# Shaping a nanobody against a Pandoraea LuxR-type regulator

We began with a 116-residue nanobody lying across a mostly helical surface of a LuxR C-terminal-related transcriptional regulator from Pandoraea. The structures and binding effects here were all computed, so take them as a model's informed guesses rather than measurements.

The target, possibly a single domain of the protein: MSVRENEVFHMLVDGLAVNEVAHALHLSERTVTSHVMQILHKLALGDCADLIGYAVRHGLVDEGTEGAV

The starting nanobody: EVKLVESGGGLVQPGGSLRLSCAASGSIGIFDIMGWYRQTPGKQRDLVADIDRDGSTNYGDSVKGRFTISRDNTKNTVYLQMNSLKPEDTAVYYCYGFTYSGGPYWGQGTQVTVSS

This is the structural model for those sequences.
């Protein structure tokens, strides 16, 4: 995955919607949608639920969600 | 419950035409983007075309000039007119709808076969 796709991936796993990702990265929603679809394609996944499941199975969520507390 | 139902696939000769339809039903409202991907055996899905609410379109390089996507927001339906079909267009065509708040929703796929 590219650097931009990896940024989008982690935001989606954190629960951000496409419009929120678009705002944070200063991109259009259409562009972020293209990144979402490309990420799903590269990981052989069908939708955003599969993406979150992928992240959970590979331990990619607990480092980002564990905050200071 | 959200459902996407494809229709219009089938067998066609090279140079022929087909028109795919995909109707969305359920309590999802109007999709921000609707479109199609296609998948051949042993390959990943490739973008065919999509269209946003304003009618702005995006096409895969291999289908530009031959395929035309359109949508009817009053029916929450997307259409793909496929002209000048080639054997390379043979694939399962999956309709999708995308909401910026929820991501993609997929249909079950319809087979398109271009063979003499």
């Amino acid at each position: 995955m590219s650097v931009r796709e990896n940024e989008v991936f982690h935001m989606l796993v954190d629960g951000l919607a496409v419009n929120e990702v678009a705002h944070a990265l200063h991109l259009s929603e259409r562009t972020v949608t293209s990144h979402v679809m490309q990420i799903l394609h590269k990981l052989a996944l069908g939708d955003c639920a599969d993406l979150i499941g992928y992240a959970v199975r590979h331990g990619l969520v607990d480092e980002g969600t564990e905050g200071a507390v | 419950e959200v459902k996407l139902v494809e229709s219009g696939g089938g067998l066609v000769q090279p140079g022929g035409s087909l028109r795919l339809s995909c109707a969305a039903s359920g309590s999802i409202g109007i999709f921000d983007i609707m479109g199609w991907y296609r998948q051949t055996p042993g390959k990943q899905r490739d973008l065919v075309a999509d269209i946003d609410r304003d009618g702005s379109t995006n096409y895969g390089d291999s289908v530009k000039g031959r395929f035309t996507i359109s949508r009817d927001n009053t029916k929450n339906t997307v259409y793909l007119q496929m002209n000048s079909l080639k054997p390379e267009d043979t694939a399962v065509y999956y309709c999708y709808g995308f909401t910026y708040s929820g991501g993609p929703y997929w249909g079950q796929g319809t087979q398109v076969t271009v063979s003499s």

We number each chain sequentially, without an antibody scheme. The binder's CDR3 laid F98 against target V18, T33, V36 and M37, while Y100 made a backbone hydrogen bond with V18. Binder Y37, Y96, P104 and W106 also gathered around M37. Target R30 met I33 of CDR1 and D50, D52 and S56 of CDR2, and framework residues Q44 and R45 reached target H41.

Each variant was built on the best design so far, which we call the reference, and its mutations were carried forward only if it did better.

## F98Y

When F98Y was modeled, the complex was destabilized. The phenylalanine had rested on target V18, T33, V36 and M37, whereas the tyrosine variant could not be placed reliably. That largely nonpolar patch probably had little room for a hydroxyl, and little to offer it in place of water.

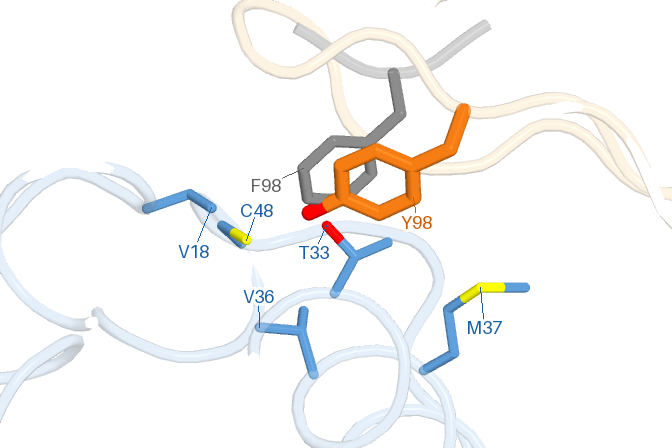
F98Y beside target V18, T33, V36 and M37, with the old side chain gray, the new one orange and the target residues blue. The close-ups each come from a single predicted structure, whose polar contacts are dashed; the description keeps to bonds found in a majority of the models.

## Y96L

Introduced into the reference, Y96L produced no net change in predicted binding. Leucine leaned on target M37 as tyrosine had, and binder D52 added packing against R30. The aromatic ring seemed dispensable here, but without a gain the mutation was set aside.

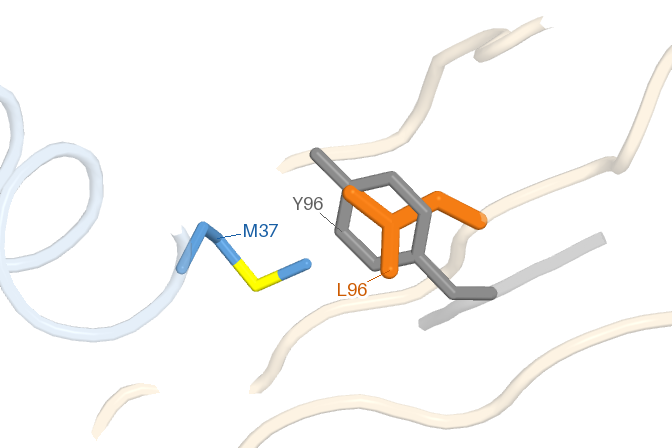
Y96L next to target M37.

## I33M

With I33M on the binder, predicted binding went up. Isoleucine had touched target R30 and T33, and methionine kept only R30. Elsewhere, binder N58 reached R30, Y100 reached N19, and G102 formed a backbone hydrogen bond with C48, while Q44 and R45 let go of target H41. The flexible, unbranched side chain may have let the nanobody settle differently. This became the reference.

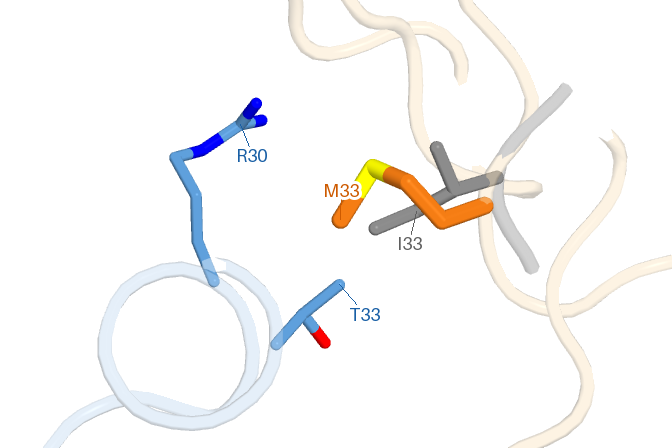
I33M with target R30 and T33.

## N58W

Carrying N58W in CDR2, the nanobody was predicted to bind about as well as the reference. Both side chains lay against target R30. An indole ring can pair well with arginine's positive charge, but it brought no evident benefit alone, and N58 stayed.

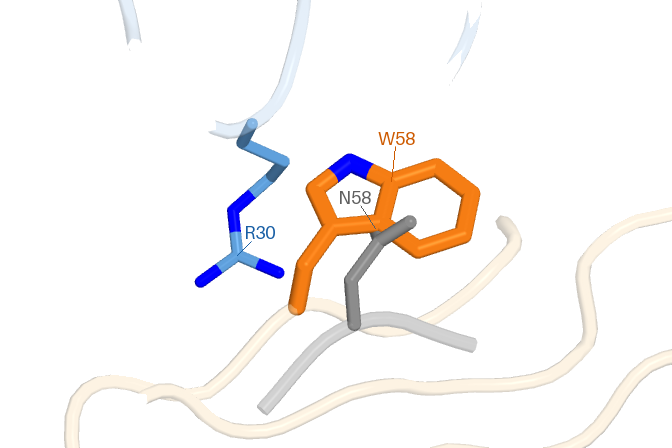
N58W alongside target R30.

## D50E/F98E/S101A

Modeling D50E/F98E/S101A gave a greatly destabilized complex, with no dependable arrangement. Binder D50 had formed a salt bridge with target R30, F98 had covered the nonpolar patch, and S101 had grazed A17 and C48. Burying a charge at position 98 was a plausible cause, though we could not separate the three mutations.

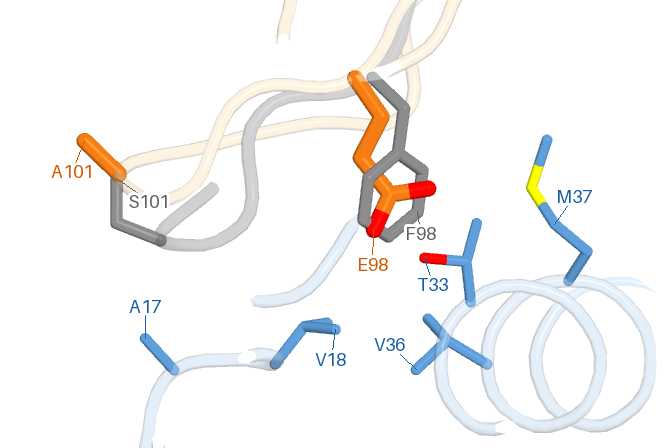
F98E and S101A, overlaid on the earlier design's pose, with target A17, V18, T33, V36 and M37.

## F98W/S101Y/G102F

In the reference, F98W/S101Y/G102F produced a large loss in predicted binding. The original residues had supplied the central packing, a light touch on target A17 and C48, and the backbone bond to C48. With all three enlarged, the model found no convincing fit, perhaps because CDR3 had become too crowded.

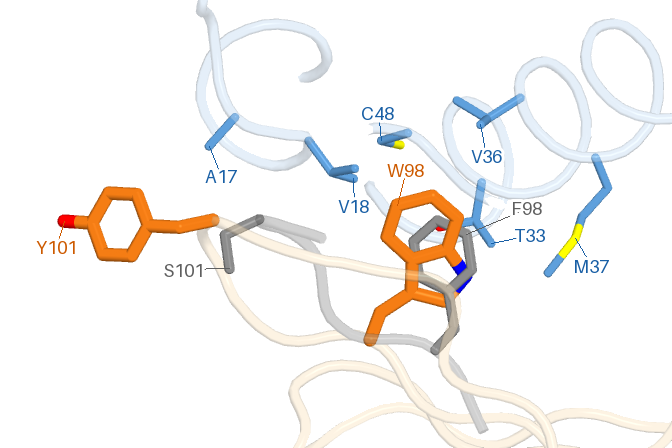
F98W and S101Y among target A17, V18, T33, V36, M37 and C48.

## G103Y

With G103Y, predicted binding fell sharply. Glycine had only brushed target C48, yet replacing it left the binder's position uncertain. A residue can matter while making little contact: this one probably needed either glycine's small size or its backbone freedom.

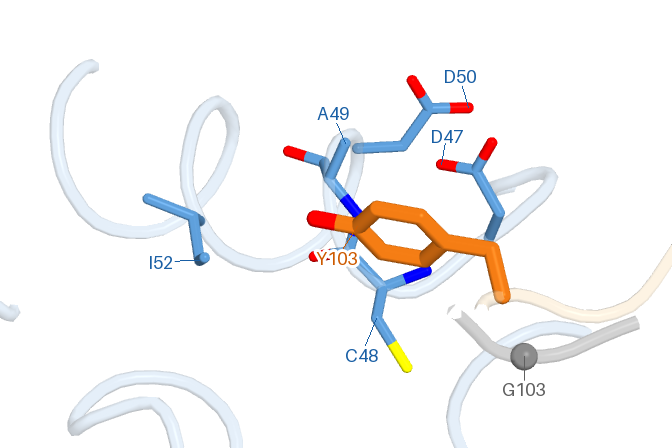
G103Y, superimposed on the earlier design's pose, near target D47, C48 and A49.

## Y100F/S101T/G102R

Carrying Y100F/S101T/G102R, the nanobody was predicted to be a stronger binder. F100 kept the backbone bond to target V18 and the packing on V18, N19 and E29. T101 still skimmed A17 and C48, and R102 kept the backbone bond to C48. These unchanged contacts did not explain the gain or single out a mutation. All three entered the reference.

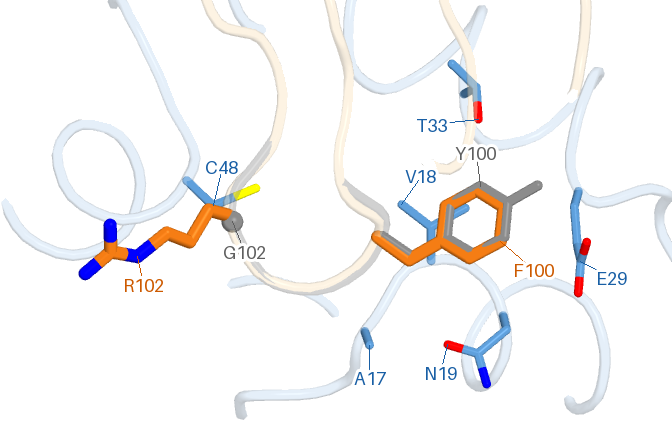
Y100F and G102R with target V18, N19, E29 and C48.

## M33I

When the reversion M33I was modeled, the complex became less stable. Methionine's contact with target R30 gave way to isoleucine's with T33, and a regained salt bridge from binder D52 to R30 did not make up for it. We had now seen methionine preferred in two backgrounds, and it stayed.

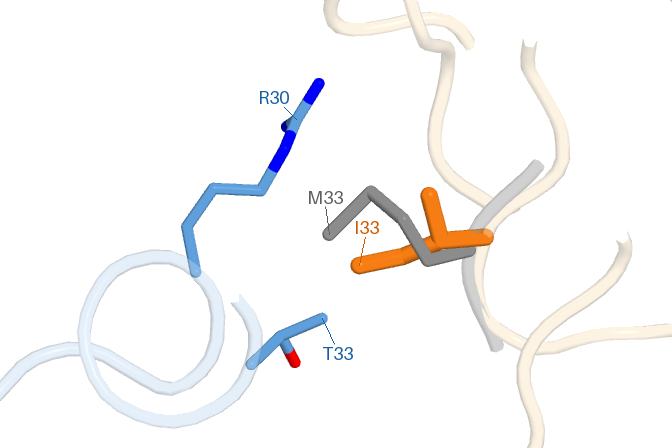
M33I beside target R30 and T33.

## M33I/N58W/Y96L

Introduced together, M33I/N58W/Y96L left predicted binding about where it was. I33 again moved to target T33, W58 lay on R30, L96 only grazed M37, and binder Q44 gained a hydrogen bond to H41. Since M33I alone had hurt, the other two apparently compensated. The reference was unchanged.

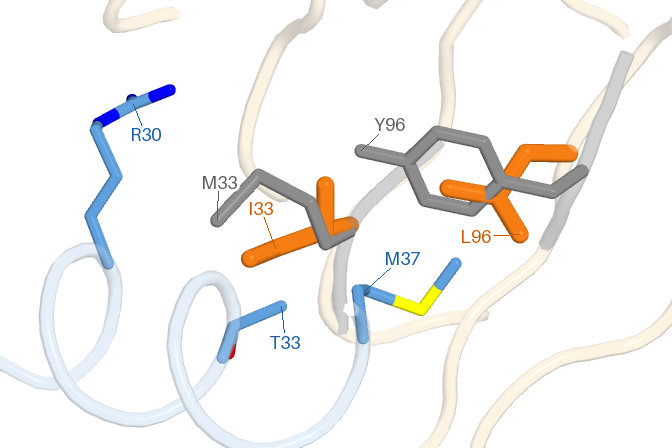
M33I and Y96L with target R30, T33 and M37.

## F100W/T101I/G103M

With F100W/T101I/G103M, predicted binding was far below the reference, and no trustworthy placement emerged. F100 had held target V18, N19 and E29, while T101 and G103 had lightly touched C48. Losing the glycine might have been enough, given G103Y, but the other mutations could also have contributed.

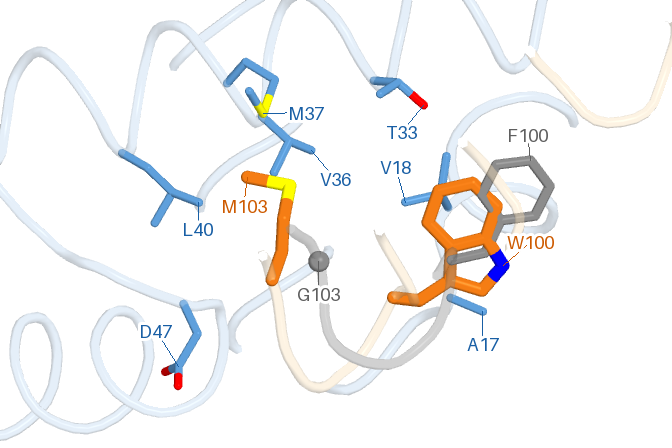
F100W and G103M with target A17, V18, M37, L40 and D47.

## N58W/Y96L/T99Y

Carrying N58W/Y96L/T99Y, the nanobody was predicted to bind far more strongly. W58 met target R30 and L96 met M37, as their predecessors had, and position 99 made no lasting target contact before or after. The contacts therefore left the gain unexplained. Y99 may have helped shape CDR3, and the other two had already seemed useful as a pair, but none could take sole credit. This variant became the reference.

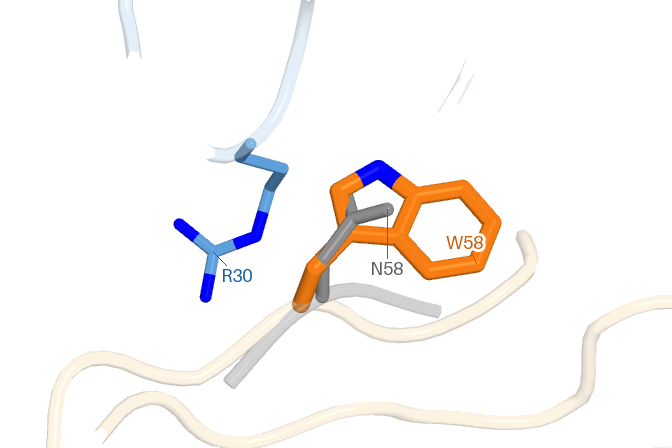
N58W against target R30.

## M33I/W58Y/F100Y

When M33I/W58Y/F100Y was modeled, the complex lost stability. I33 traded target R30 for T33, Y58 stayed on R30, and Y100 kept the phenylalanine's contacts while adding a hydrogen bond to E29. Notice that an extra hydrogen bond did not guarantee a better design. The loss was consistent with M33I alone, though the tyrosines might have shared in it.

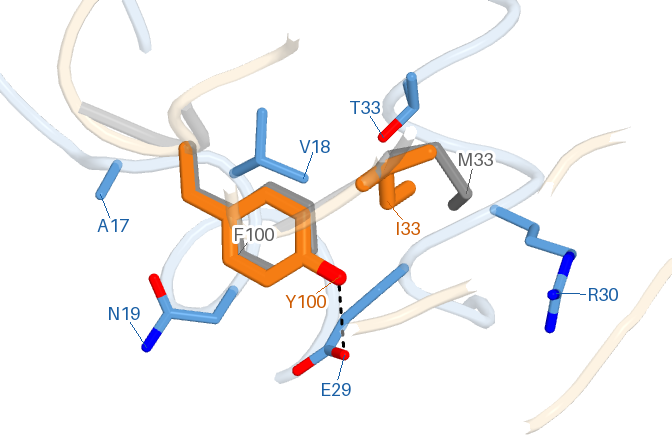
F100Y and M33I with target V18, N19, E29, R30 and T33.

## I51V/F98W/G103L

Placed in the reference, I51V/F98W/G103L produced a steep drop in predicted binding and no well-defined complex. I51 had made only glancing contact with target R30. The likelier causes were the larger ring on the patch around target V36 and the new bulk near C48, since both positions had resisted change before.

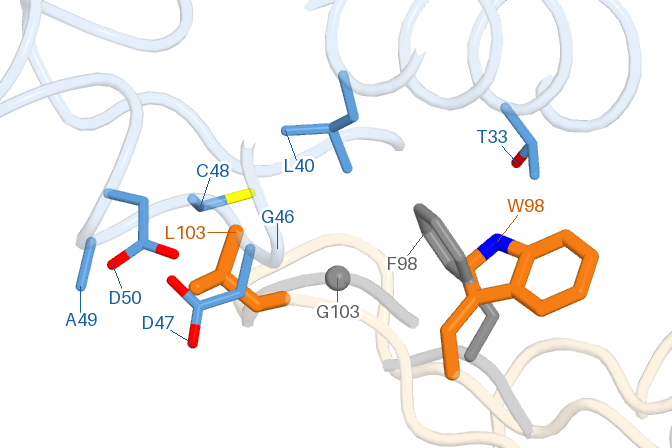
F98W and G103L, laid onto the earlier design's pose, near target T33, L40, D47 and C48.

## D52E/S56A/F100L

With D52E/S56A/F100L, predicted binding went far down, and the model could not settle on an orientation. D52 had scarcely touched target R30, but S56 had hydrogen-bonded to it, and F100 had covered V18, N19 and E29. Removing a hydroxyl and an aromatic ring may have weakened two parts of the interface at once.

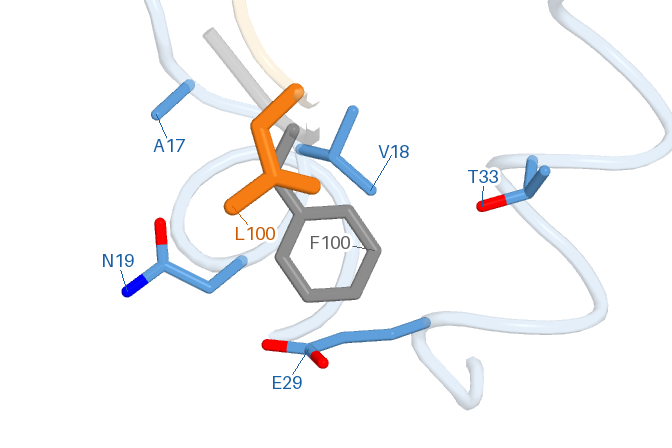
F100L beside target V18, N19 and E29.

## W58Y/F100R/P104L

Carrying W58Y/F100R/P104L, the nanobody was expected to be a much weaker binder. W58 had rested on target R30, F100 around V18, and P104 on M37 and L40, and none of their replacements could be located with confidence. Y58 had kept its contact in an earlier variant, so suspicion fell more on losing the ring at 100 or proline's rigidity at 104.

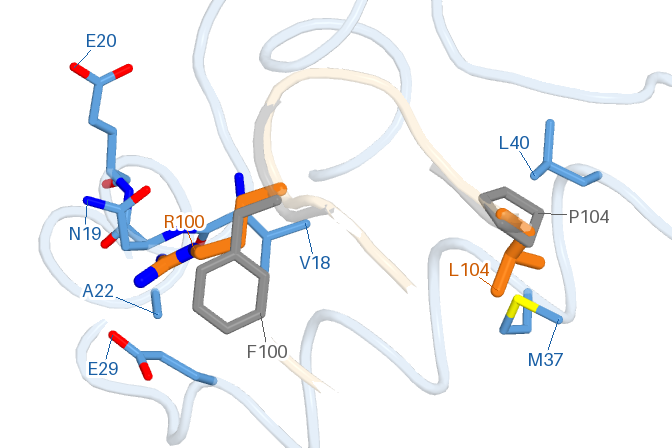
F100R and P104L, set onto the earlier design's pose, with target V18, N19, E29, M37 and L40.

## F100G

When F100G was modeled, the complex was severely destabilized and had no reliable geometry. Glycine could in principle still make the backbone bond to target V18, but it had no side chain to lay on V18, N19 and E29. The ring's packing probably helped hold this stretch in place, and glycine may also have loosened the loop.

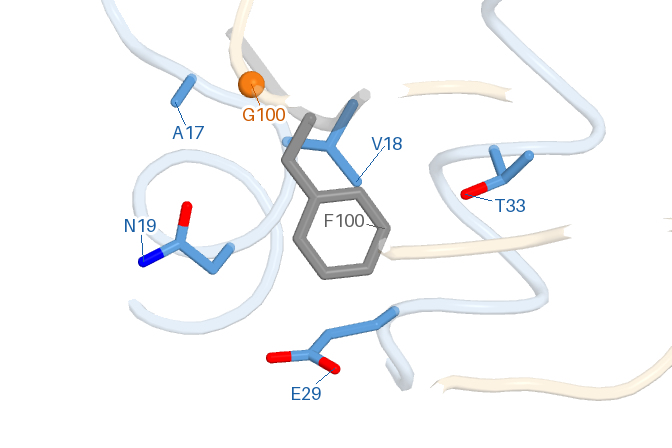
F100G near target V18, N19 and E29.

## What this target wanted

The best design was the N58W/Y96L/T99Y variant, which carried I33M/N58W/Y96L/T99Y/Y100F/S101T/G102R in all and was predicted to bind far better than the start.

Its sequence: EVKLVESGGGLVQPGGSLRLSCAASGSIGIFDMMGWYRQTPGKQRDLVADIDRDGSTWYGDSVKGRFTISRDNTKNTVYLQMNSLKPEDTAVYYCLGFYFTRGPYWGQGTQVTVSS

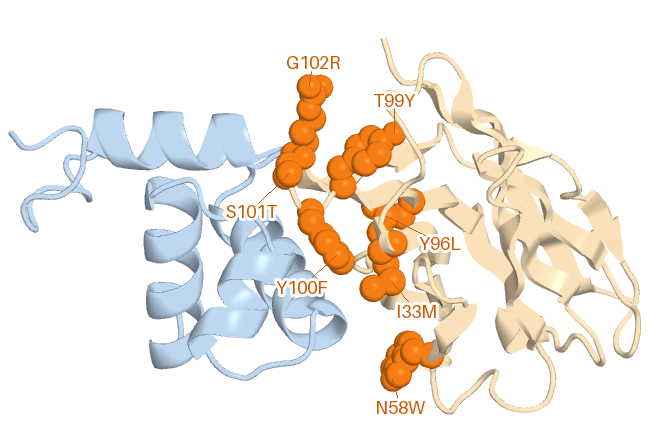
The whole final complex, with the target pale blue, the binder pale orange and the side chains that differ from the start as orange spheres.

The predictions favored a CDR3 built around two rings: phenylalanine at 98 on target V18, T33, V36 and M37, and phenylalanine at 100, where tyrosine also fitted. Backbone hydrogen bonds from binder positions 100 and 102 tied the loop to target V18 and C48. Binder L96, P104 and W106 completed the nonpolar cover over M37, and Q44 met target H41.

Around target R30, they favored methionine over isoleucine at 33, accompanied by the charge of D50, the hydrogen bonds of S56 and the ring of W58. W58, L96 and Y99 earned their place as a group, as did F100, T101 and R102.

They argued against adding polarity or bulk at 98, putting tryptophan or a nonaromatic residue at 100, and replacing the glycine at 103 with anything bulky, although several of those mutations were seen only in combination.